# Side-chain substitutions in a nanobody directed at a Paenibacillus ferredoxin

The target is a ferredoxin from Paenibacillus. The site addressed by the binder, a 121-residue nanobody, is a helical surface on which a small hydrophobic patch lies among acidic and basic side chains.

Target sequence: MINELKYKECIEACLQCMNACNVCYVSCLKEYELAMLRDCIALDRECADICAFAAQAMSRNSPFVKEICELCIQACLACAEECEKHDHDHCRQCAEACRRCADVCREMVGQL

Starting nanobody: QVQLVESGGGLVQAGGSLRLSCAASGFTVSTKNMYWYRQAPGKEREWVAAITSGSGETRYADSVKGRFTISRDNAKNTVYLQMNSLKPEDTAVYYCNVLLLNPGYKLLEYWGQGTQVTVSA

The predicted pose of the binder on its target:
Amino acid sequence: MINELKYKECIEACLQCMNACNVCYVSCLKEYELAMLRDCIALDRECADICAFAAQAMSRNSPFVKEICELCIQACLACAEECEKHDHDHCRQCAEACRRCADVCREMVGQL
Amino acid sequence: QVQLVESGGGLVQAGGSLRLSCAASGFTVSTKNMYWYRQAPGKEREWVAAITSGSGETRYADSVKGRFTISRDNAKNTVYLQMNSLKPEDTAVYYCNVLLLNPGYKLLEYWGQGTQVTVSA
């Protein structure tokens, strides 16, 4: 019960966030004014990679889950704050996924 | 200067209710995920509830789900924890918490001083 159920919600949140950040990344590259989106594009990439890594670490019960998920929280909050500066549906959706992921990871880390 | 000040704790009989308040200064509560934690004597601090920035999605620990409600009042820059159907097991110091990022993306953790909740049988 403890390890599989303990991480399941967090793994799912990280995978959803990874997907939202990747969608936002490619969608930003299609926008007319790329210079305005440079930081969003960069943070989308960082957050997607870190969320994917966190999901993998949790799936294998890594001894470093706490530290990896703390990094994931940091990346998700940074990505959300940047995406909120932009008025695009994909940026708003990405920010929402990042905020939820940070919250779920914070809840899980606080129980460790 | 970031500050979190909890209030509203006290002594209450089992089955009773209390509403805790967390007044924030130095940042805007609606733009940050906000948390309540609690710590019973001799125990580790445990997460109780969260409210996300923006949409205000709420999440709860299983032990309080259905009994506690987190909310915020953006005009007062304040987060609340409504605690209903209180049990002696809810006795703890309750803390408000926020995670902020500095410009270098370093996480900064801020806690209030806590407010005591005591639930008598």
């Amino acid at each position: 019960m403890i390890n599989e159920l303990k991480y399941k919600e967090c793994i799912e949140a990280c995978l959803q966030c990874m997907n939202a950040c990747n969608v936002c990344y490619v969608s930003c590259l299609k926008e007319y004014e790329l210079a305005m989106l440079r930081d969003c594009i960069a943070l989308d990439r960082e957050c997607a990679d870190i969320c994917a890594f966190a999901a993998q670490a949790m799936s294998r019960n890594s001894p470093f889950v706490k530290e990896i998920c703390e990094l994931c929280i940091q990346a998700c909050l940074a990505c959300a704050e940047e995406c909120e500066k932009h008025d695009h549906d994909h940026c708003r959706q990405c920010a929402e996924a990042c905020r939820r992921c940070a919250d779920v990871c914070r809840e899980m880390v606080g129980q460790l | 200067q970031v500050q979190l000040v909890e209030s509203g704790g006290g002594l209450v009989q089992a089955g009773g209710s209390l509403r805790l308040s967390c007044a924030a200064s130095g940042f805007t509560v609606s733009t940050k995920n906000m948390y309540w934690y609690r710590q019973a004597p001799g125990k580790e601090r445990e997460w109780v509830a969260a409210i996300t920035s923006g949409s205000g999605e709420t999440r709860y620990a299983d032990s309080v789900k259905g009994r506690f409600t987190i909310s915020r009042d953006n005009a007062k820059n304040t987060v609340y924890l409504q605690m209903n159907s209180l049990k002696p097991e809810d006795t703890a110091v309750y803390y408000c918490n926020v995670l902020l990022l500095n410009p270098g993306y370093k996480l900064l953790e801020y806690w209030g001083q806590g407010t005591q909740v005591t639930v008598s049988a």

All structures and outcomes are computed rather than measured, with each substitution judged by how a predictive model rates the resulting interface. Residues are numbered sequentially along each chain, without an antibody numbering scheme.

In the starting model, binder residues Y35, Y37, N97, L99 and E109 surround target R106, while binder L101 and Y105 cover the patch formed by target L43, L77 and A78. Binder K32, E57 and R59 add salt bridges. Each candidate is made from, and compared with, the best design so far, called the current lead, which is initially the starting nanobody.

## 1. Y35Q

Y35Q is predicted to render the binder far less potent at binding the target. In the current lead, this CDR1 tyrosine packs against target R106, whereas the glutamine candidate cannot be placed on the target with confidence. An aromatic ring offers arginine a broad, flat surface, which a small amide probably cannot replace.

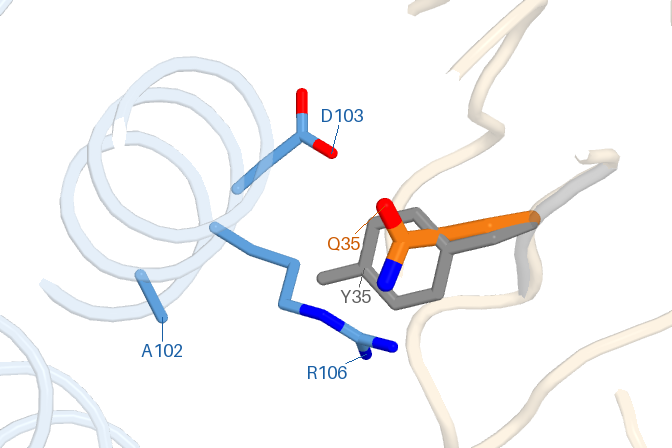
Y35Q is laid onto the current lead's pose, with the old side chain in gray, the new one in orange, and target A102, D103 and R106 in blue. These views use one predicted model apiece and draw its polar contacts as dashes; a bond that most other predictions lack is treated as absent in the text.

## 2. K32Q

The sequence containing K32Q is expected to bind the target far more loosely. The CDR1 lysine forms a salt bridge with target E81, and with neutral glutamine no reliable complex emerges. The lost charge is a possible cause, although this candidate does not separate it from other roles of the lysine.

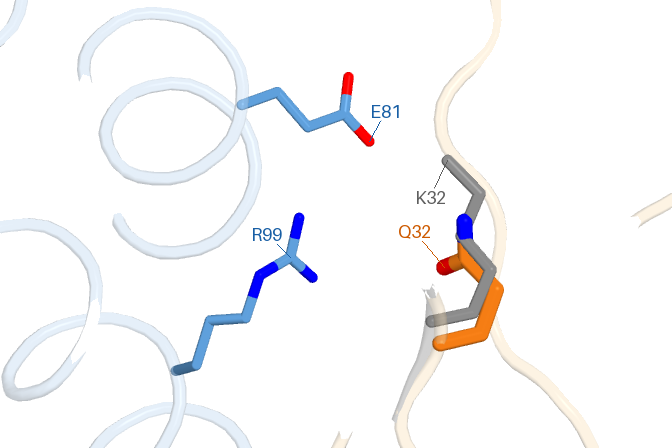
K32Q is shown beside target E81 and R99.

## 3. L99V

What is modeled in this case is L99V, and it appears to impair binding severely. Binder L99, in CDR3, rests against target R106, but the valine candidate has no dependable pose. Valine is still hydrophobic, yet it is shorter and may fail to reach the arginine.

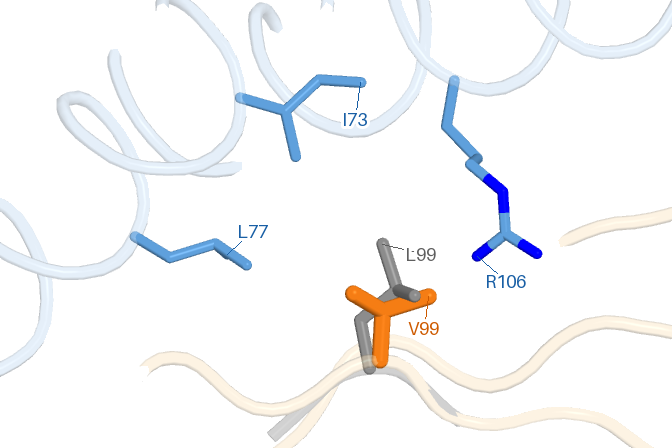
L99V is laid onto the current lead's pose near target I73, L77 and R106.

## 4. S30K

S30K renders the binder neither more nor less potent in the prediction, and it is not carried forward. Neither side chain at this CDR1 position touches the target consistently. Elsewhere, binder L101 gains packing against target E81, while binder K32 loses its salt bridge to that residue. The bridge alone may therefore not explain the cost of K32Q.

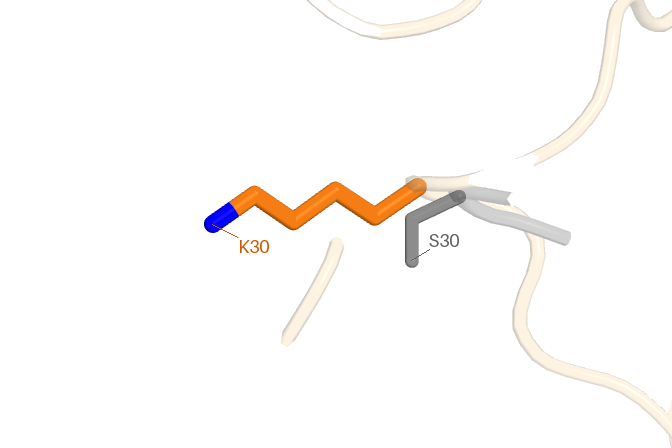
S30K is shown with no target residue close enough to be drawn.

## 5. N33Y

The sequence containing N33Y is predicted to bind far more loosely. The CDR1 asparagine hydrogen-bonds to the backbone of target R99, and its replacement leaves the complex poorly defined. A bond to the backbone requires a close approach, so there is probably too little room for a tyrosine ring.

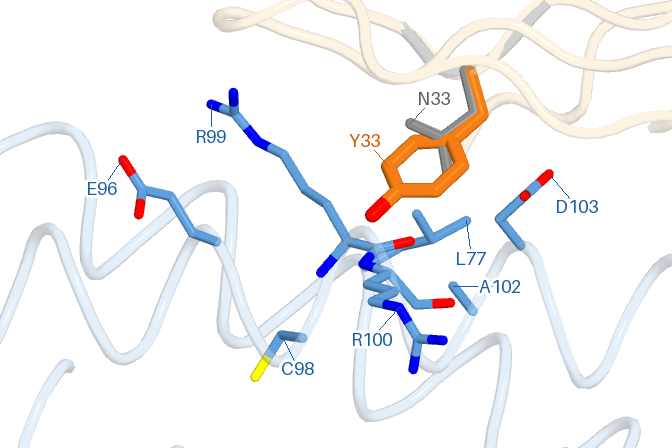
N33Y is laid onto the current lead's pose among target residues including R99, A102 and D103.

## 6. L99Y

Modeled here is L99Y, which appears to impair binding greatly. The leucine's packing against target R106 gives way to an uncertain arrangement of the chains. Since both smaller valine and larger tyrosine fare badly, the position seems to need a side chain of leucine's size and shape.

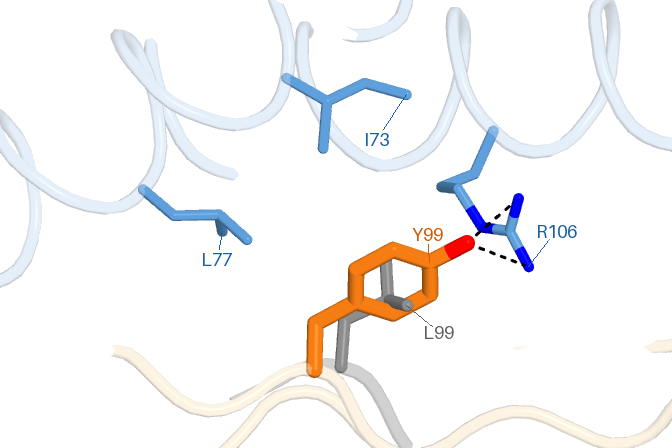
L99Y is shown with target I73, L77 and R106.

## 7. R59K

R59K is computed to render the binder far less potent. The CDR2 arginine forms salt bridges with target E9, D103 and E107 and lies against V104, despite the like charge of target R100 nearby. Lysine keeps the charge but yields no trustworthy pose, probably because its compact amine cannot span neighboring carboxylates as a guanidinium group does.

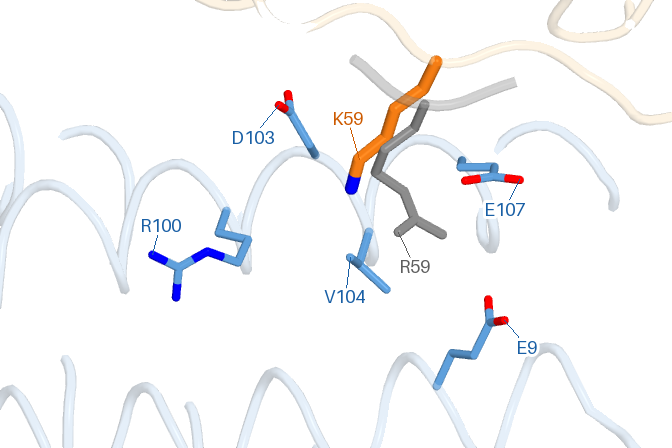
R59K is shown with target E9, R100, D103, V104 and E107.

## 8. T52S

The sequence containing T52S is expected to bind with about the same tightness, so the current lead stands. The CDR2 threonine only grazes target R99 and D103. Serine hydrogen-bonds to D103, and binder T31 gains a backbone hydrogen bond to target R99. These bonds bring no evident benefit, perhaps because they merely replace bonds to water.

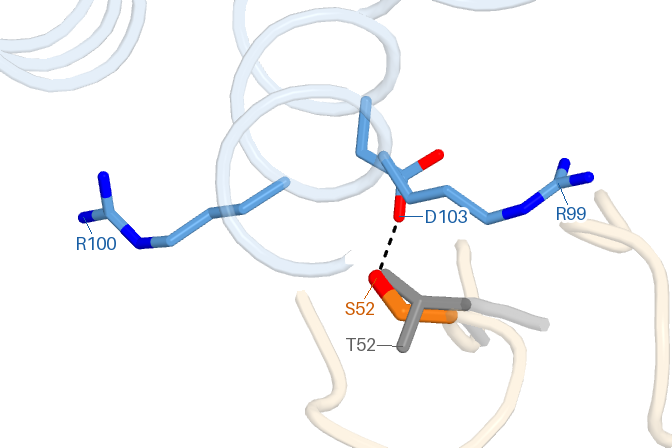
T52S is shown beside target R99, R100 and D103.

## 9. K32R

The modeled substitution is K32R, and it appears to impair binding. Arginine could in principle preserve the lysine's salt bridge with target E81, but the candidate does not settle into a reliable pose. The penalty is smaller than with glutamine, suggesting that positive charge helps here while shape also matters.

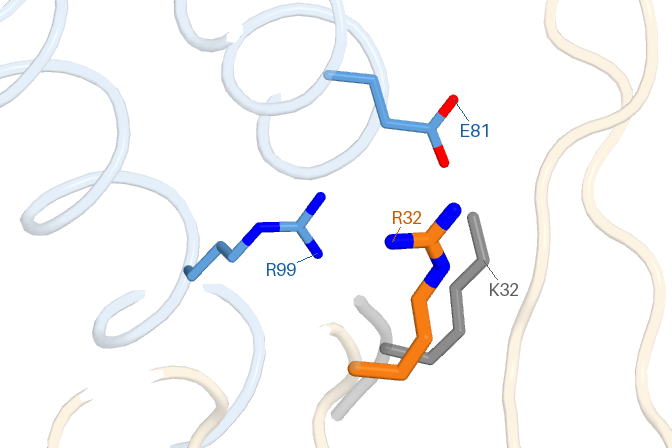
K32R is shown with target E81 and R99.

## 10. G54R

G54R is predicted to render the binder far more potent, and this candidate becomes the current lead. The CDR2 glycine has no lasting contact with the target, whereas arginine packs against target E84 and forms a salt bridge with it.

Binder T31 also gains a backbone hydrogen bond to target R99, and binder N33 and T52 now pack against target D103 and R99, respectively. The gain plausibly comes from reaching an unused acidic residue and seating CDR1 and CDR2 more closely.

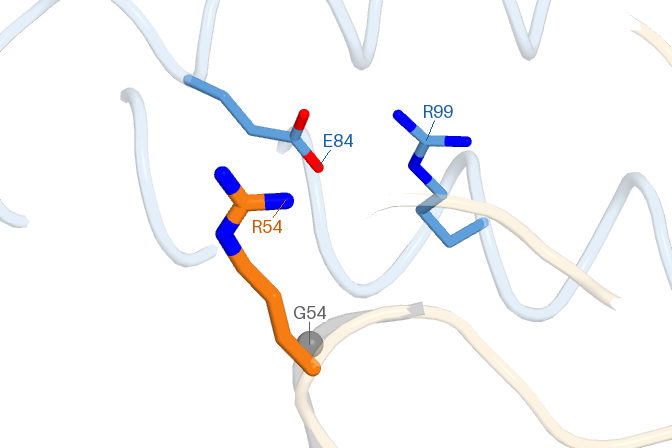
G54R is shown with target E84 and R99.

## 11. T52S

The sequence containing T52S, now alongside R54, is predicted to bind more loosely. In this lead the threonine packs against target R99 and hydrogen-bonds to D103, while serine makes only glancing contact with them. Threonine's methyl group seems to matter once the residue is engaged, which would explain why a previously neutral substitution now carries a cost.

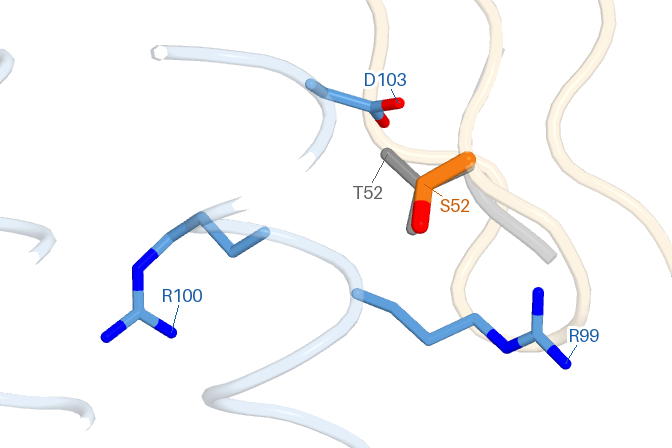
T52S is shown near target R99, R100 and D103.

## 12. E57S

What is modeled next is E57S, and it appears to weaken binding sharply. The CDR2 glutamate pairs with target R100 in a salt bridge, and the serine candidate lacks a well-defined complex. Short, neutral serine presumably cannot offset that arginine, which also lies near the positive charge of binder R59.

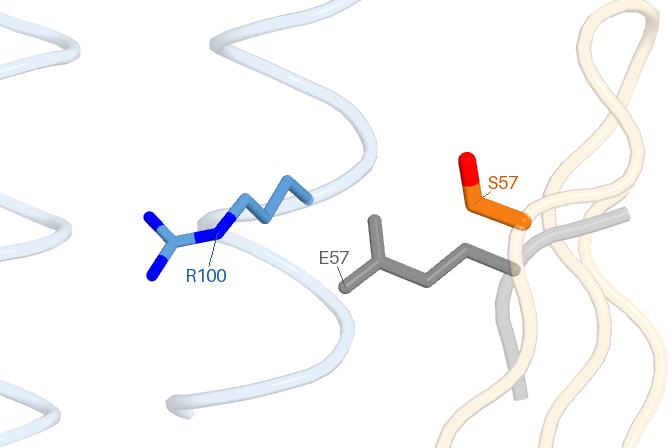
E57S is shown beside target R100.

## 13. Y105Q

Y105Q is expected to render the binder far less potent. The CDR3 tyrosine covers target L43 and A78 and makes a backbone hydrogen bond to Q74; with glutamine, the binder's placement is uncertain. A backbone bond does not require tyrosine, so the likelier loss is the ring's contact with the hydrophobic patch.

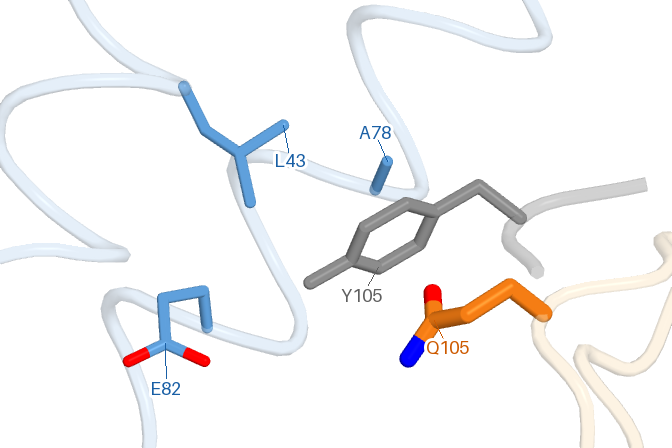
Y105Q is laid onto the current lead's pose near target L43, A78 and E82.

## 14. L101M

The sequence containing L101M is computed to bind far more loosely. The CDR3 leucine sits on target L77 and A78, but methionine gives no convincing pose. Hydrophobicity alone seems insufficient here, and a flexible, unbranched chain may fit the patch less well than a compact, branched one.

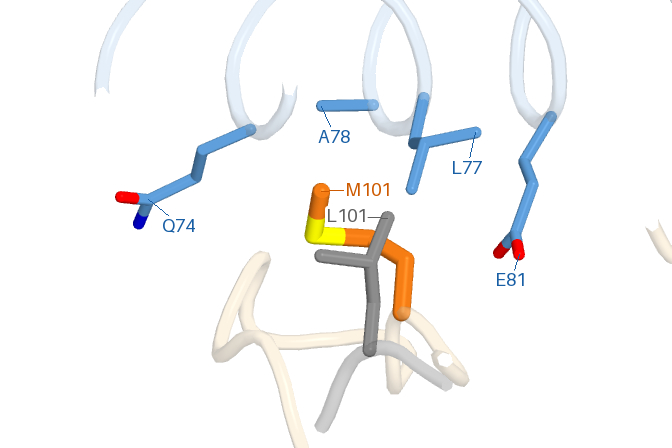
L101M is laid onto the current lead's pose near target Q74, L77, A78 and E81.

## 15. R59K

R59K is modeled on the lead carrying R54, and it again appears to impair binding severely. Here binder R59 bridges to target E9 and E107 and touches V104, still close to R100. The lysine candidate cannot be positioned reliably, so the contact gained at binder position 54 apparently does not relieve the need for arginine at 59.

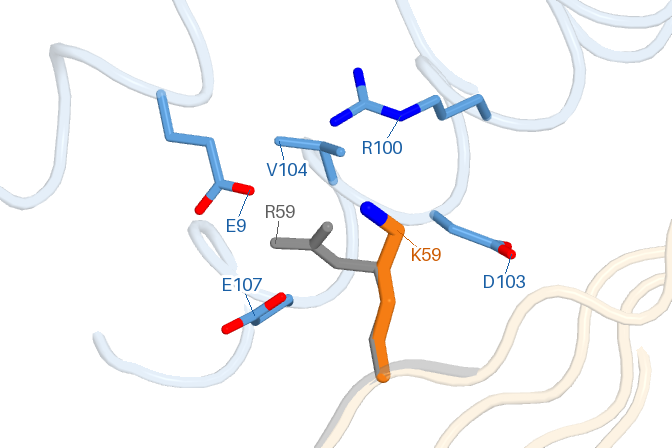
R59K is laid onto the current lead's pose near target E9, R100, D103, V104 and E107.

## 16. L101I

L101I is predicted to render the binder more potent, and it joins G54R in the current lead. Isoleucine packs against target L77 and A78 just as leucine does, so the contacts do not explain the gain. Branching nearer the backbone may hold the side chain in a better-fitting shape, consistent with the poor result for flexible methionine.

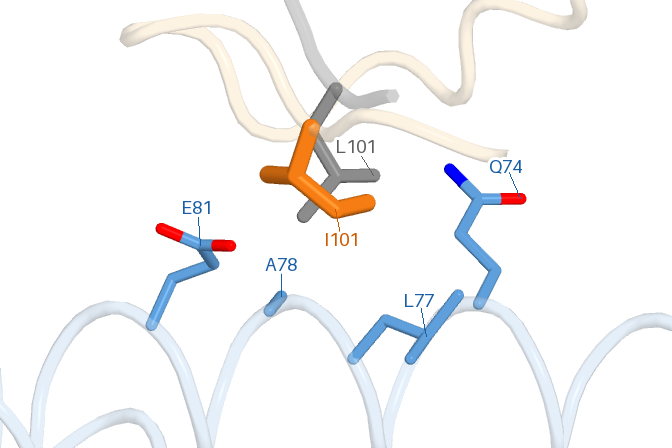
L101I is shown with target Q74, L77, A78 and E81.

## 17. S53N

The sequence containing S53N is expected to bind more loosely. Asparagine keeps the CDR2 serine's packing against target R99 and adds a hydrogen bond to target E84, while binder N33 gains packing and a hydrogen bond with R99. These additions do not account for the decline, although the larger amide might compete with binder R54 for E84.

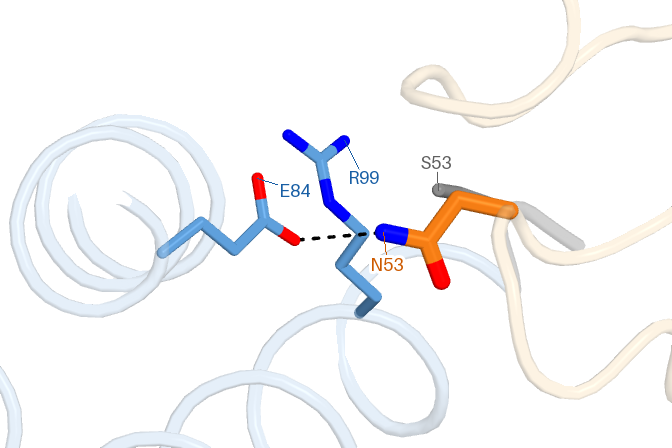
S53N is shown with target E84 and R99.

## 18. K106L

The case modeled here is K106L, and it appears to impair binding greatly. The CDR3 lysine only brushes target Q74, and leucine makes no persistent contact. Elsewhere, binder N33 gains packing and binder S53 a hydrogen bond, both with target R99. The contacts leave the large penalty unexplained; altered loop shape or charge is a possibility.

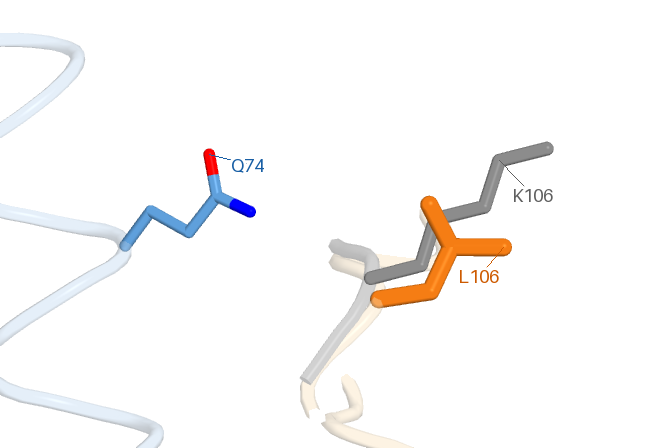
K106L is shown beside target Q74.

## 19. T52V

T52V is predicted to render the binder far more potent, and it is carried into the current lead. Threonine packs against target R99 and hydrogen-bonds to D103, whereas valine, with a methyl in place of the hydroxyl, packs against D103.

Binder T31 gains packing and a hydrogen bond with target E84. Binder N33 trades its packing and hydrogen bond with target D103 for packing against R99, and binder K32 loses its bridge to target E81. Taken with the serine candidates, this suggests that branched bulk matters more than a hydroxyl at position 52, though the surrounding rearrangement may contribute.

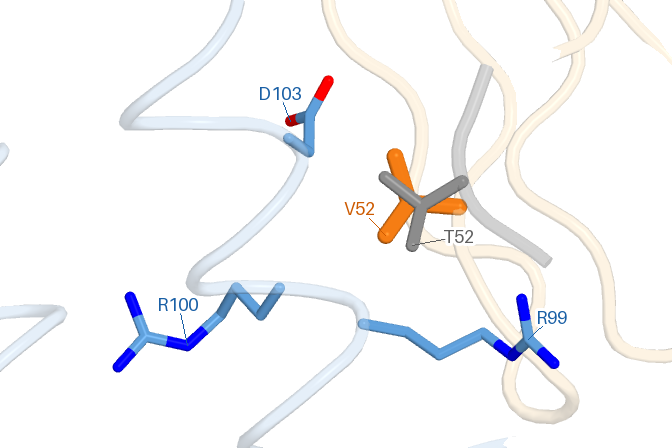
T52V is shown with target R99, R100 and D103.

## The resulting design and the preferences of the site

The best design overall is G54R+L101I+T52V. Its interface is modeled with confidence, and it is predicted to bind far more tightly than the starting nanobody.

Final sequence: QVQLVESGGGLVQAGGSLRLSCAASGFTVSTKNMYWYRQAPGKEREWVAAIVSRSGETRYADSVKGRFTISRDNAKNTVYLQMNSLKPEDTAVYYCNVLLINPGYKLLEYWGQGTQVTVSA

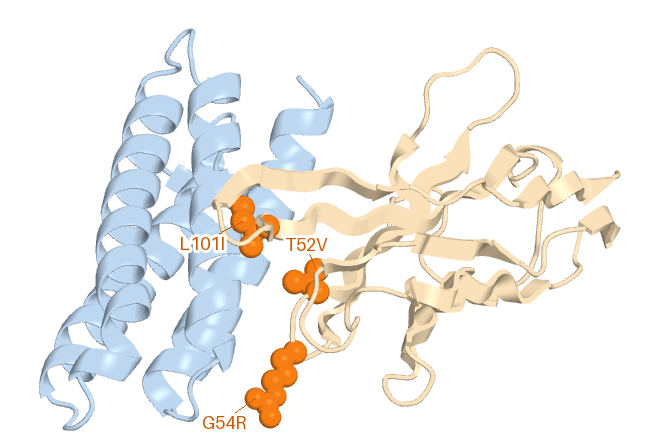
The whole final complex is shown with the target in pale blue, the binder in pale orange, and side chains that differ from the start as orange spheres.

The predictions favor a binder that encloses target R106, with packing from Y35, Y37 and L99, hydrogen bonds from Y37 and N97, and a salt bridge from E109. Of these binder positions, only 35 and 99 are tested, and they prefer tyrosine and leucine. Over target L43, L77 and A78, the favored cover is an aromatic ring at binder position 105 and isoleucine at 101.

In CDR2, the predictions favor valine at 52 against target D103, a small serine at 53, glutamate at 57, and arginine at both 54 and 59, the latter pairing with target D103 and E107. In CDR1, they favor lysine at 32 and a compact asparagine at 33 against the backbone of target R99. Some of these preferences lack a settled explanation: in the final model, binder K32, R54 and E57 no longer show their earlier salt bridges, and K32 and R54 lie near the like charges of target R99 and R92, respectively.

The substitutions to avoid, on these predictions, are those that remove the binder's rings at 35 and 105, enlarge 33 or 53, resize 99, or neutralize 32, 57 or 106. Even conservative exchanges such as R59K and L101M are strongly disfavored, so the site appears to select for side-chain shape as well as for charge and hydrophobicity.